# A nanobody against Piscirickettsia FliL: design review

## The starting interface

The starting design is a 119-residue nanobody modelled against the strands of a flagellar basal body-associated FliL family protein from Piscirickettsia. All structures and outcomes here are computed, and none is confirmed by experiment.

Target: MKKVELKESLGYLEFDPPFTLRFLDASGRYQLLRLDFALAFQPKADYPKLLSKMPEMRHEVLSAIHNFTSNELATTSGRQKLKGELLAKMRKITKPVLKGQGQIKFVLITFMVMQ

Starting design: QVQLVESGGGLVQAGGSLRLSCAASGSIGNVLLMGWYRQAPGKQRELVAAIGNFNSTFYADSVKGRFTISRDNAKNTVYLQMNSLKPGDTAVYYCNLLGVRRRSLQEYWGQGTQVTVSS

Modelled complex:
Amino acid sequence: MKKVELKESLGYLEFDPPFTLRFLDASGRYQLLRLDFALAFQPKADYPKLLSKMPEMRHEVLSAIHNFTSNELATTSGRQKLKGELLAKMRKITKPVLKGQGQIKFVLITFMVMQ
Amino acid sequence: QVQLVESGGGLVQAGGSLRLSCAASGSIGNVLLMGWYRQAPGKQRELVAAIGNFNSTFYADSVKGRFTISRDNAKNTVYLQMNSLKPGDTAVYYCNLLGVRRRSLQEYWGQGTQVTVSS
Repeated sequence: MKKVELKESLGYLEFDPPFTLRFLDASGRYQLLRLDFALAFQPKADYPKLLSKMPEMRHEVLSAIHNFTSNELATTSGRQKLKGELLAKMRKITKPVLKGQGQIKFVLITFMVMQ
Repeated sequence: QVQLVESGGGLVQAGGSLRLSCAASGSIGNVLLMGWYRQAPGKQRELVAAIGNFNSTFYADSVKGRFTISRDNAKNTVYLQMNSLKPGDTAVYYCNLLGVRRRSLQEYWGQGTQVTVSS
């Protein structure tokens, strides 16, 4: 196996549109949650391969968010847990198209607001 | 307007240690990811280590167990502790930062610091 040193920084894939969900909070009122995500990955050339899995990735992001309460997502530890779960899920979804050479390194929350 | 300043490079004997620092200044916005790349003479630049929010980390296989990345969010500074250095670690080490400003990803690079490991 030939060692390949990467020429570039990580590649970045933003989820567009962002995720908007409604939560029922502890007081019984609905809150709107907006979350913007990105994936950091290598090599950058794998961008089209990752994009080919966008529908499945978006489905899994929505599913994962719904397993959290608004109170959990308001905390640093809750957001860390969500990011870890998403990283594992995104890696599983994309592994067949990356063929073991590419890898998602991070899930990044680029924006979050709860109203 | 953003500046990344690396320090801590130098000459060290094989088996020795160095600690690199990179301080970020200017209108950075929200810092999402900081990291270190290296480029040896005649070779392509490679990612060495990266650290995200909440201390998630990545390490290249060639440095796992020997290098430790950390960050000080109050100072917007990233560190690379390099232990058990080998001649193969000789390279220019570059700091990299990914931030969000005005809801847009912004990427910045430092000027690089030389690390030379003699046998």

Numbering runs sequentially along each chain and follows no antibody scheme.

The binder's Leu33, Ala50, Ser56 and Phe58 gather around target Phe106, while its Phe54 reaches helix residues Thr76 and Lys83. Binder Leu32 and Val100 meet target Thr110, and the binder's CDR3 loop also covers target Tyr12, Glu14 and Phe111. Framework residues Tyr37, Leu47 and Trp109 lie against the target loop containing Ser9 and Leu10. Each variant is compared with the parent sequence, meaning the best design at that point.

## The loops over the target's strands

By the model's reckoning, the Leu32 to Phe variant is a weaker binder than the parent sequence. This CDR1 position keeps its contact with target Thr110 and adds Ile109, so lost packing does not explain the result.

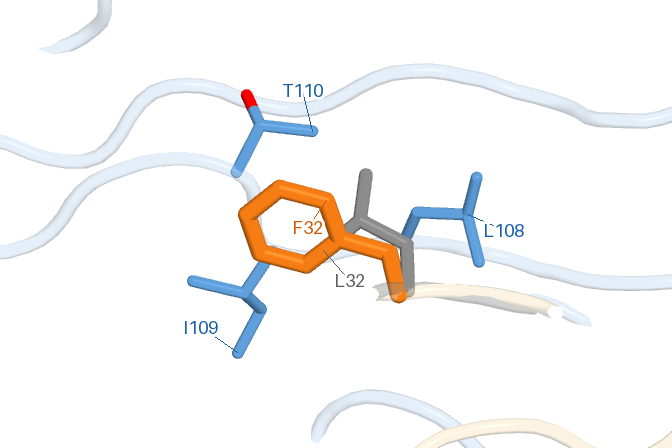
Leu32 to Phe, with the old side chain gray, the new one orange, and target Leu108, Ile109 and Thr110 blue. Here and below, any dashes link polar atoms that lie close in one sampled model; the discussion ignores those that don't recur across predictions.

The Asn96 to Arg variant is assessed against the parent sequence, and its predicted binding is far worse. Asn96, at the base of CDR3, only grazes target Tyr12. With arginine the binder cannot be placed reliably, perhaps because a long, charged side chain lacks room here.

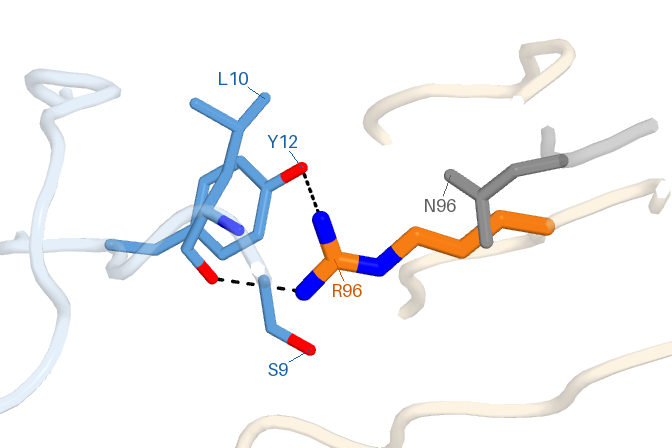
Asn96 to Arg, near target Ser9, Leu10 and Tyr12.

Together, Phe58 to Glu, Leu98 to Arg, Val100 to Leu and Arg103 to Thr are expected to make a far inferior binder. The original residues touch target Lys105, Phe106, Tyr12, Thr110 and Phe111, and the variant has no dependable modelled position. Putting charges against aromatic surfaces may be costly, but no single mutation can be blamed.

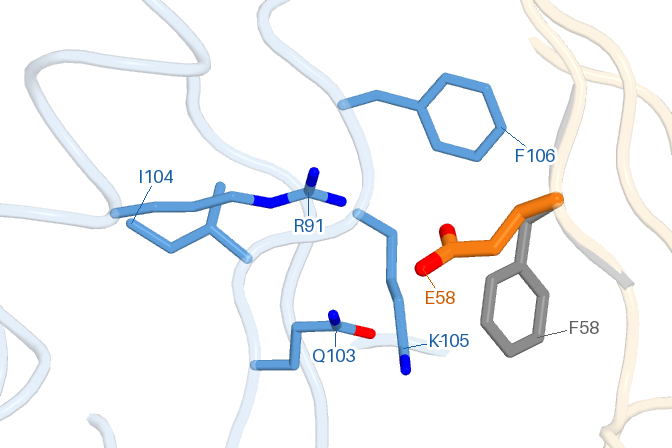
Phe58 to Glu, with the variant laid onto the earlier design's pose near target Lys105 and Phe106.

Calculations indicate that Glu107 to Met strongly disfavors complex formation. This CDR3 glutamate only brushes target Ser9 and Tyr12, yet replacing it leaves the binding orientation uncertain. Such light contacts do not account for the effect.

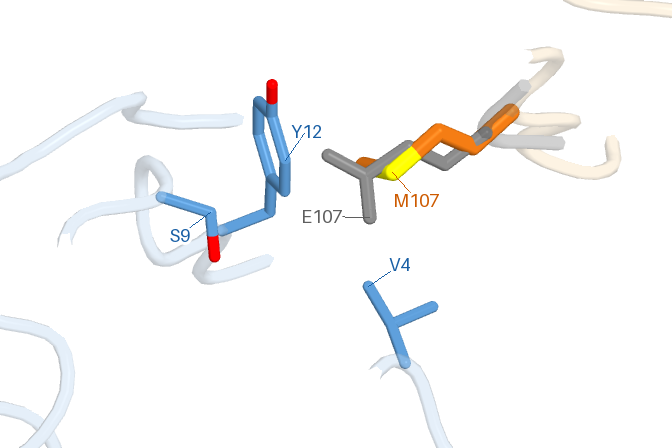
Glu107 to Met, near target Val4, Ser9 and Tyr12.

## Around target Phe106

For Ser56 to Trp, predicted affinity is lower than that of the parent sequence. The CDR2 serine rests against target Phe106, and tryptophan touches both that ring and Lys83. Its bulk may fit poorly between strand and helix despite the extra contact.

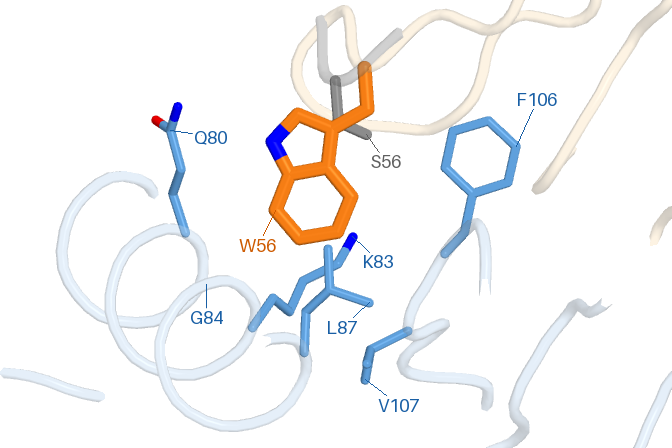
Ser56 to Trp, with target Gln80, Lys83 and Phe106.

Changing Leu33 to Phe greatly loosens the binder's modelled grip. Leu33 in CDR1 sits against target Phe106, whereas the variant yields no trustworthy arrangement. Both side chains are hydrophobic, which suggests that shape matters: a rigid ring may not fit where a branched chain does.

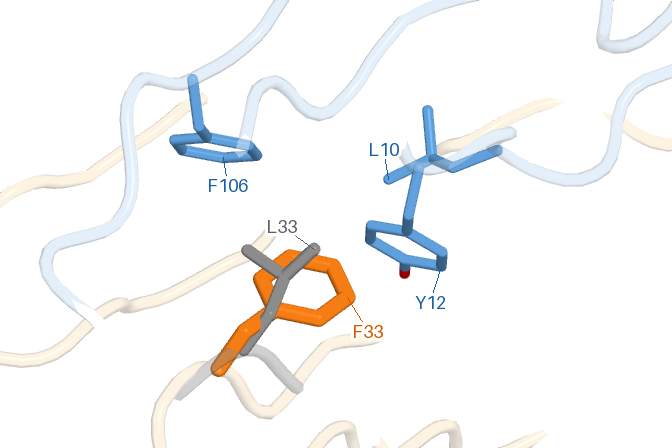
Leu33 to Phe, among target Leu10, Tyr12 and Phe106.

By the model's reckoning, Phe58 to Ala gives a stronger binder, which becomes the parent sequence. Alanine at this CDR2 position still touches target Lys105 and Phe106, and binder Leu33 gains a contact with target Leu108. Removing the ring may let the surfaces settle together more comfortably.

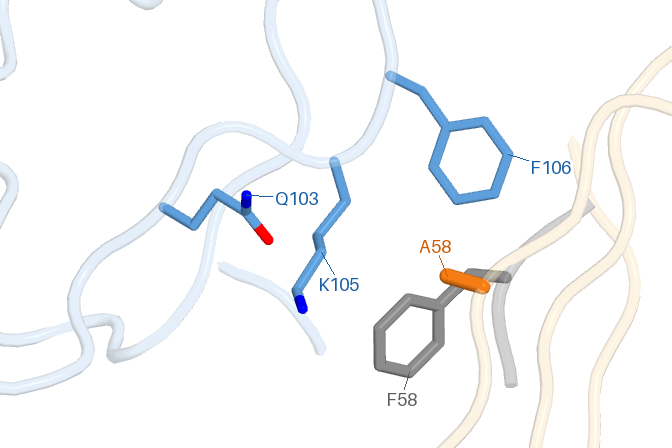
Phe58 to Ala, beside target Gln103, Lys105 and Phe106.

## The target's charged residues and their neighbors

The Val100 to Arg variant is judged far worse than the parent sequence in computed binding. The CDR3 valine lies against target Thr110, while arginine forms a salt bridge with target Glu14 and the binder shifts. New contacts appear with target Tyr12, Thr110 and Met112, but binder Phe54 leaves target Thr76 and Gln80, and binder Leu32 leaves target Leu108. In this sequence context, the rearrangement seems to cost more than the charge pair returns.

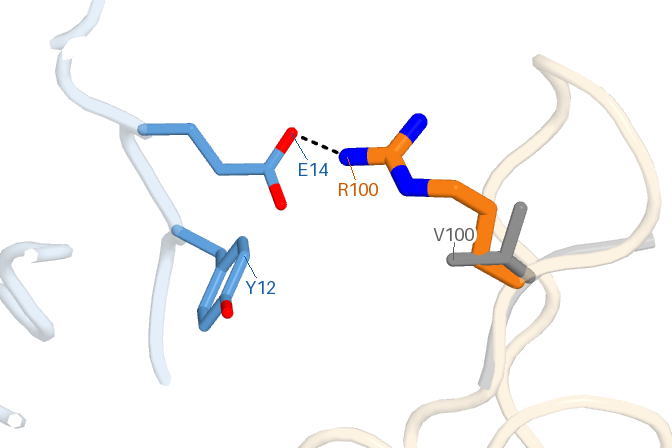
Val100 to Arg, with the old binder laid onto the new pose near target Tyr12 and Glu14.

Gly52 to Asp is expected to make the binder superior to the parent sequence, and it is carried forward. Glycine in CDR2 hardly reaches target Phe106, whereas aspartate lies against the ring and forms a salt bridge with target Lys83. Binder Phe54 also gains target Arg79, although binder Leu32 and Leu33 lose target Leu108. The charge pair plausibly anchors CDR2 to the helix.

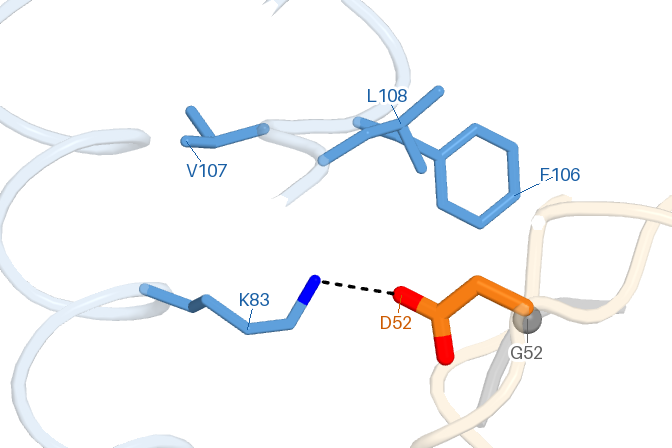
Gly52 to Asp, with target Lys83, Phe106 and Leu108.

Calculations indicate that Asp52 to Ser strongly disfavors the complex. Serine keeps the contact with target Phe106, and binder Leu33 regains target Leu108, but the salt bridge to target Lys83 is gone. This points to the negative charge as the useful feature of aspartate.

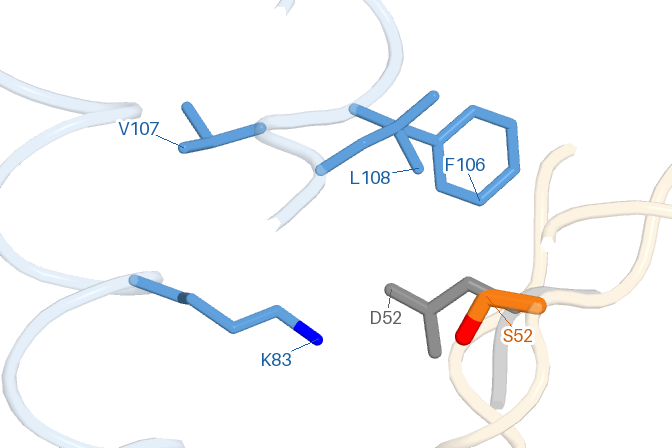
Asp52 to Ser, with target Lys83, Phe106 and Leu108.

For the variant combining Leu32 to Asn, Ala50 to Ser, Ile51 to Tyr and Leu98 to Ile, predicted affinity is far lower. In the parent sequence these residues meet target Thr110, Phe106 and Tyr12, with binder Ile51 only marginally involved. The model finds no convincing placement for the variant. Added polarity and altered shape could both disturb packing, but their effects cannot be separated.

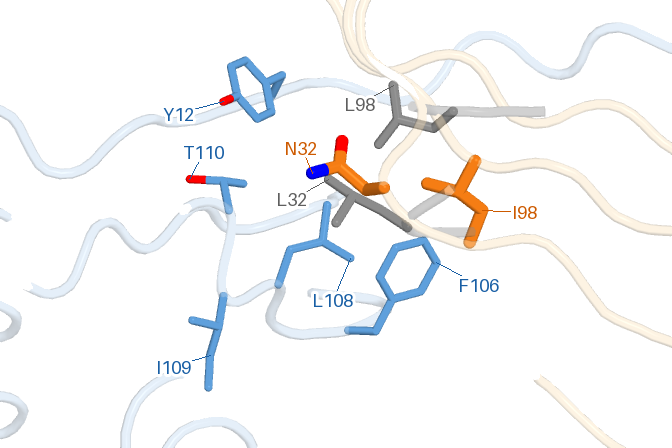
Leu32 to Asn and Leu98 to Ile, with target Tyr12, Phe106 and Thr110.

## The target helix and the CDR3 patch

Making Phe54 to Trp, Asn96 to Tyr, Leu98 to Ile and Leu105 to Phe together greatly loosens the predicted grip. Trp54 keeps target Arg79, Lys83 and a backbone hydrogen bond to Gln80, but loses packing against Thr76 and Gln80. Tyr96 reaches target Leu10, Ile98 stays on target Tyr12, and Phe105 trades target Glu14 for Tyr12 and Ala38. Binder Arg103 gains a salt bridge to target Asp36, while contacts with target Lys105, Thr110 and Phe111 are lost. The scattered losses apparently outweigh the gains.

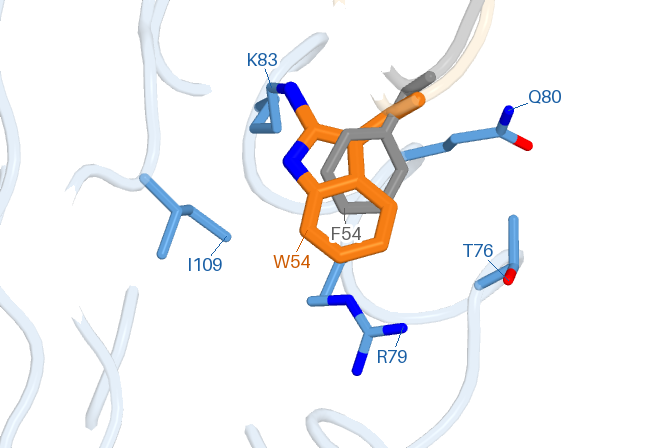
Phe54 to Trp, against target Thr76, Arg79, Gln80 and Lys83.

By the model's reckoning, Leu33 to Lys, Ala50 to Arg, Leu98 to Asp and Glu107 to Tyr together give a far weaker binder. The first three replace nonpolar side chains lying against target Tyr12 and Phe106, and no reliable complex emerges. Burying charges against these rings is a likely penalty, though no mutation is isolated.

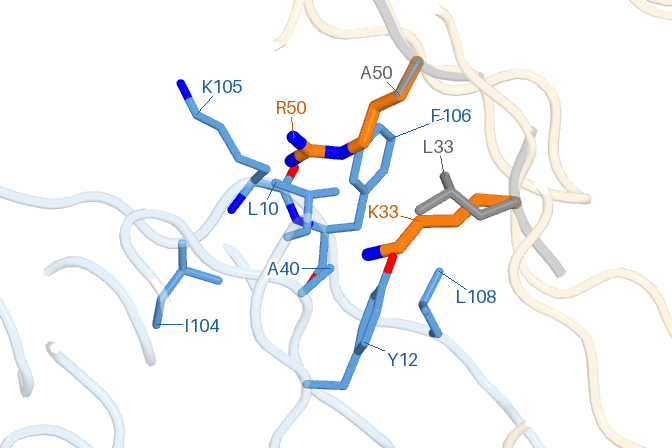
Leu33 to Lys and Ala50 to Arg, with the variant laid onto the earlier design's pose near target Tyr12 and Phe106.

The Leu105 to His variant is assessed against the parent sequence, and its predicted binding is worse. Histidine keeps the packing against target Glu14 and adds a hydrogen bond to it. Elsewhere, binder Tyr37 gains target Glu8 and binder Arg103 loses target Phe111. A new hydrogen bond must repay the loss of bonds to water, and this one may not.

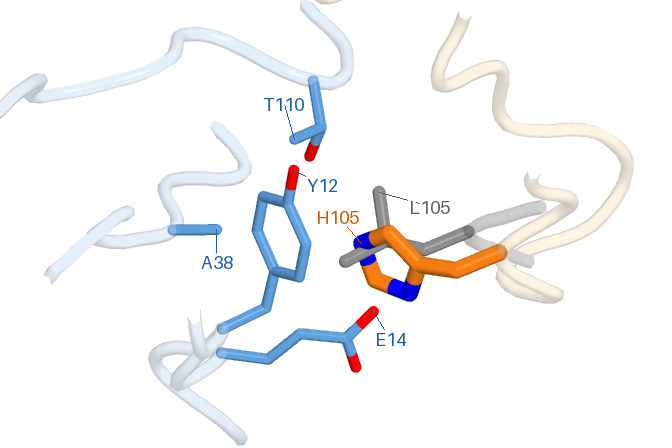
Leu105 to His, near target Tyr12, Glu14, Ala38 and Thr110.

Together, Gly29 to Ser, Phe54 to Tyr, Ser56 to Asn and Val100 to Arg are expected to make a superior binder, and all four are carried forward. Ser29, like the glycine, makes no lasting contact. Tyr54 keeps the helix packing and exchanges a backbone hydrogen bond to target Gln80 for a hydrogen bond to Arg79. Asn56 stays on target Phe106 and hydrogen-bonds to Gln80.

Arg100 this time remains on target Thr110, takes over the Phe111 contact from binder Arg103, and pairs with target Asp36 despite the nearby positive charge of target Arg34. Binder Asn30 and Leu105 also engage target Thr110, and binder Glu46 meets target Glu8. Since Val100 to Arg fares badly alone in an earlier parent, its effect appears to depend on context. No single mutation can be credited here.

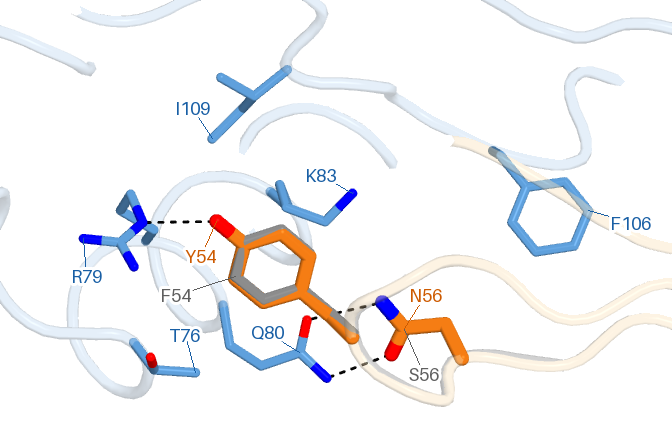
Phe54 to Tyr and Ser56 to Asn, with target Arg79, Gln80, Lys83 and Phe106.

Calculations indicate that Asp52 to Tyr strongly disfavors complex formation. Tyrosine covers target Phe106 and Leu108 but cannot form the salt bridge with Lys83. Binder Asn53 gains hydrogen bonds to target Lys83 and Ile109, while binder Leu33, Glu46 and Ala50 lose target Tyr12, Glu8 and Phe106, respectively. As with serine, neutral contacts seem a poor substitute for the charge pair.

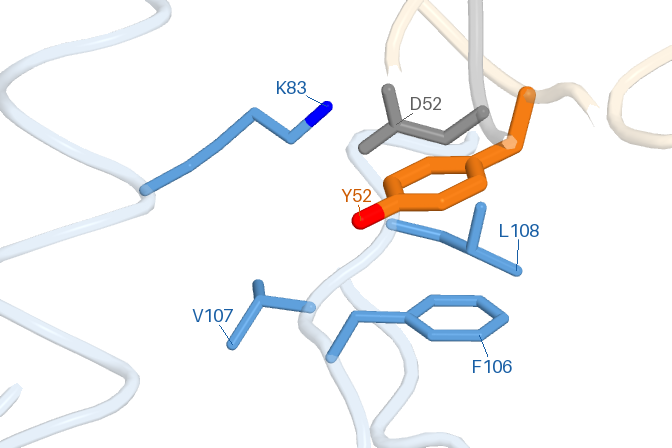
Asp52 to Tyr, with target Lys83, Phe106 and Leu108.

For Arg100 to Tyr, predicted affinity is about the same, and the parent sequence is retained. Tyrosine stays on target Thr110 but gives up Phe111 and the Asp36 salt bridge, and binder Leu105 loses target Thr110. Relief from repulsion by target Arg34 may offset those losses.

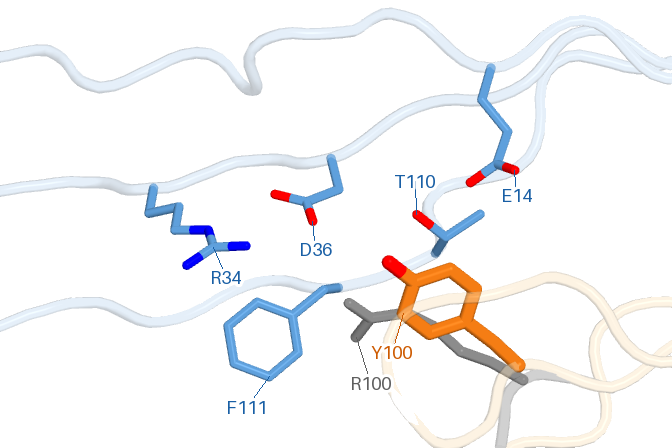
Arg100 to Tyr, near target Arg34, Asp36, Thr110 and Phe111.

## The whole interface

The best design carries Gly29 to Ser, Gly52 to Asp, Phe54 to Tyr, Ser56 to Asn, Phe58 to Ala and Val100 to Arg. It is predicted to bind far better than the starting design, and its interface is modelled with confidence.

Final design: QVQLVESGGGLVQAGGSLRLSCAASGSISNVLLMGWYRQAPGKQRELVAAIDNYNNTAYADSVKGRFTISRDNAKNTVYLQMNSLKPGDTAVYYCNLLGRRRRSLQEYWGQGTQVTVSS

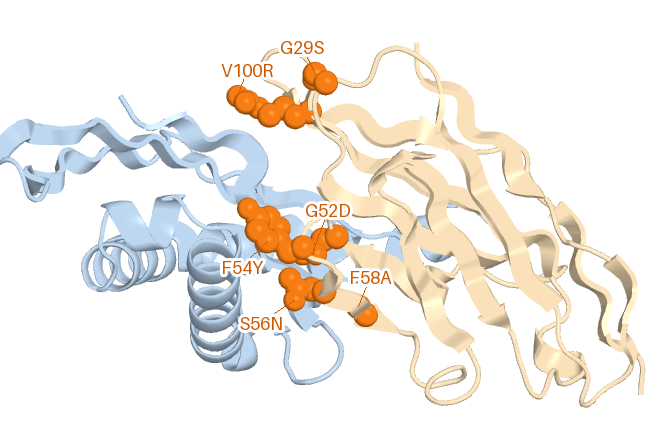
The final complex, with the target pale blue, the binder pale orange, and side chains that differ from the start as orange spheres.

The predictions favor compact, nonpolar coverage of target Phe106 and Tyr12, supplied by binder Leu33, Ala50, Ala58 and Leu98, with the framework resting on the target's Ser9 and Leu10. The clearest polar preference is for aspartate at binder position 52, opposite target Lys83. Binder Tyr54 and Asn56 offer hydrogen bonds to the neighboring helix residues, though they are supported only as part of a group. Binder position 100 accepts arginine or tyrosine in the final context, both lying on target Thr110.

The predictions argue against larger aromatic side chains at binder positions 32, 33, 56 and 58, and against arginine at 96, histidine at 105 or methionine at 107. Combined variants suggest, less directly, keeping charges out of the nonpolar positions that cover the two target rings. Above all, the predictions favor preserving that packing and the salt bridge to target Lys83 over simply adding contacts.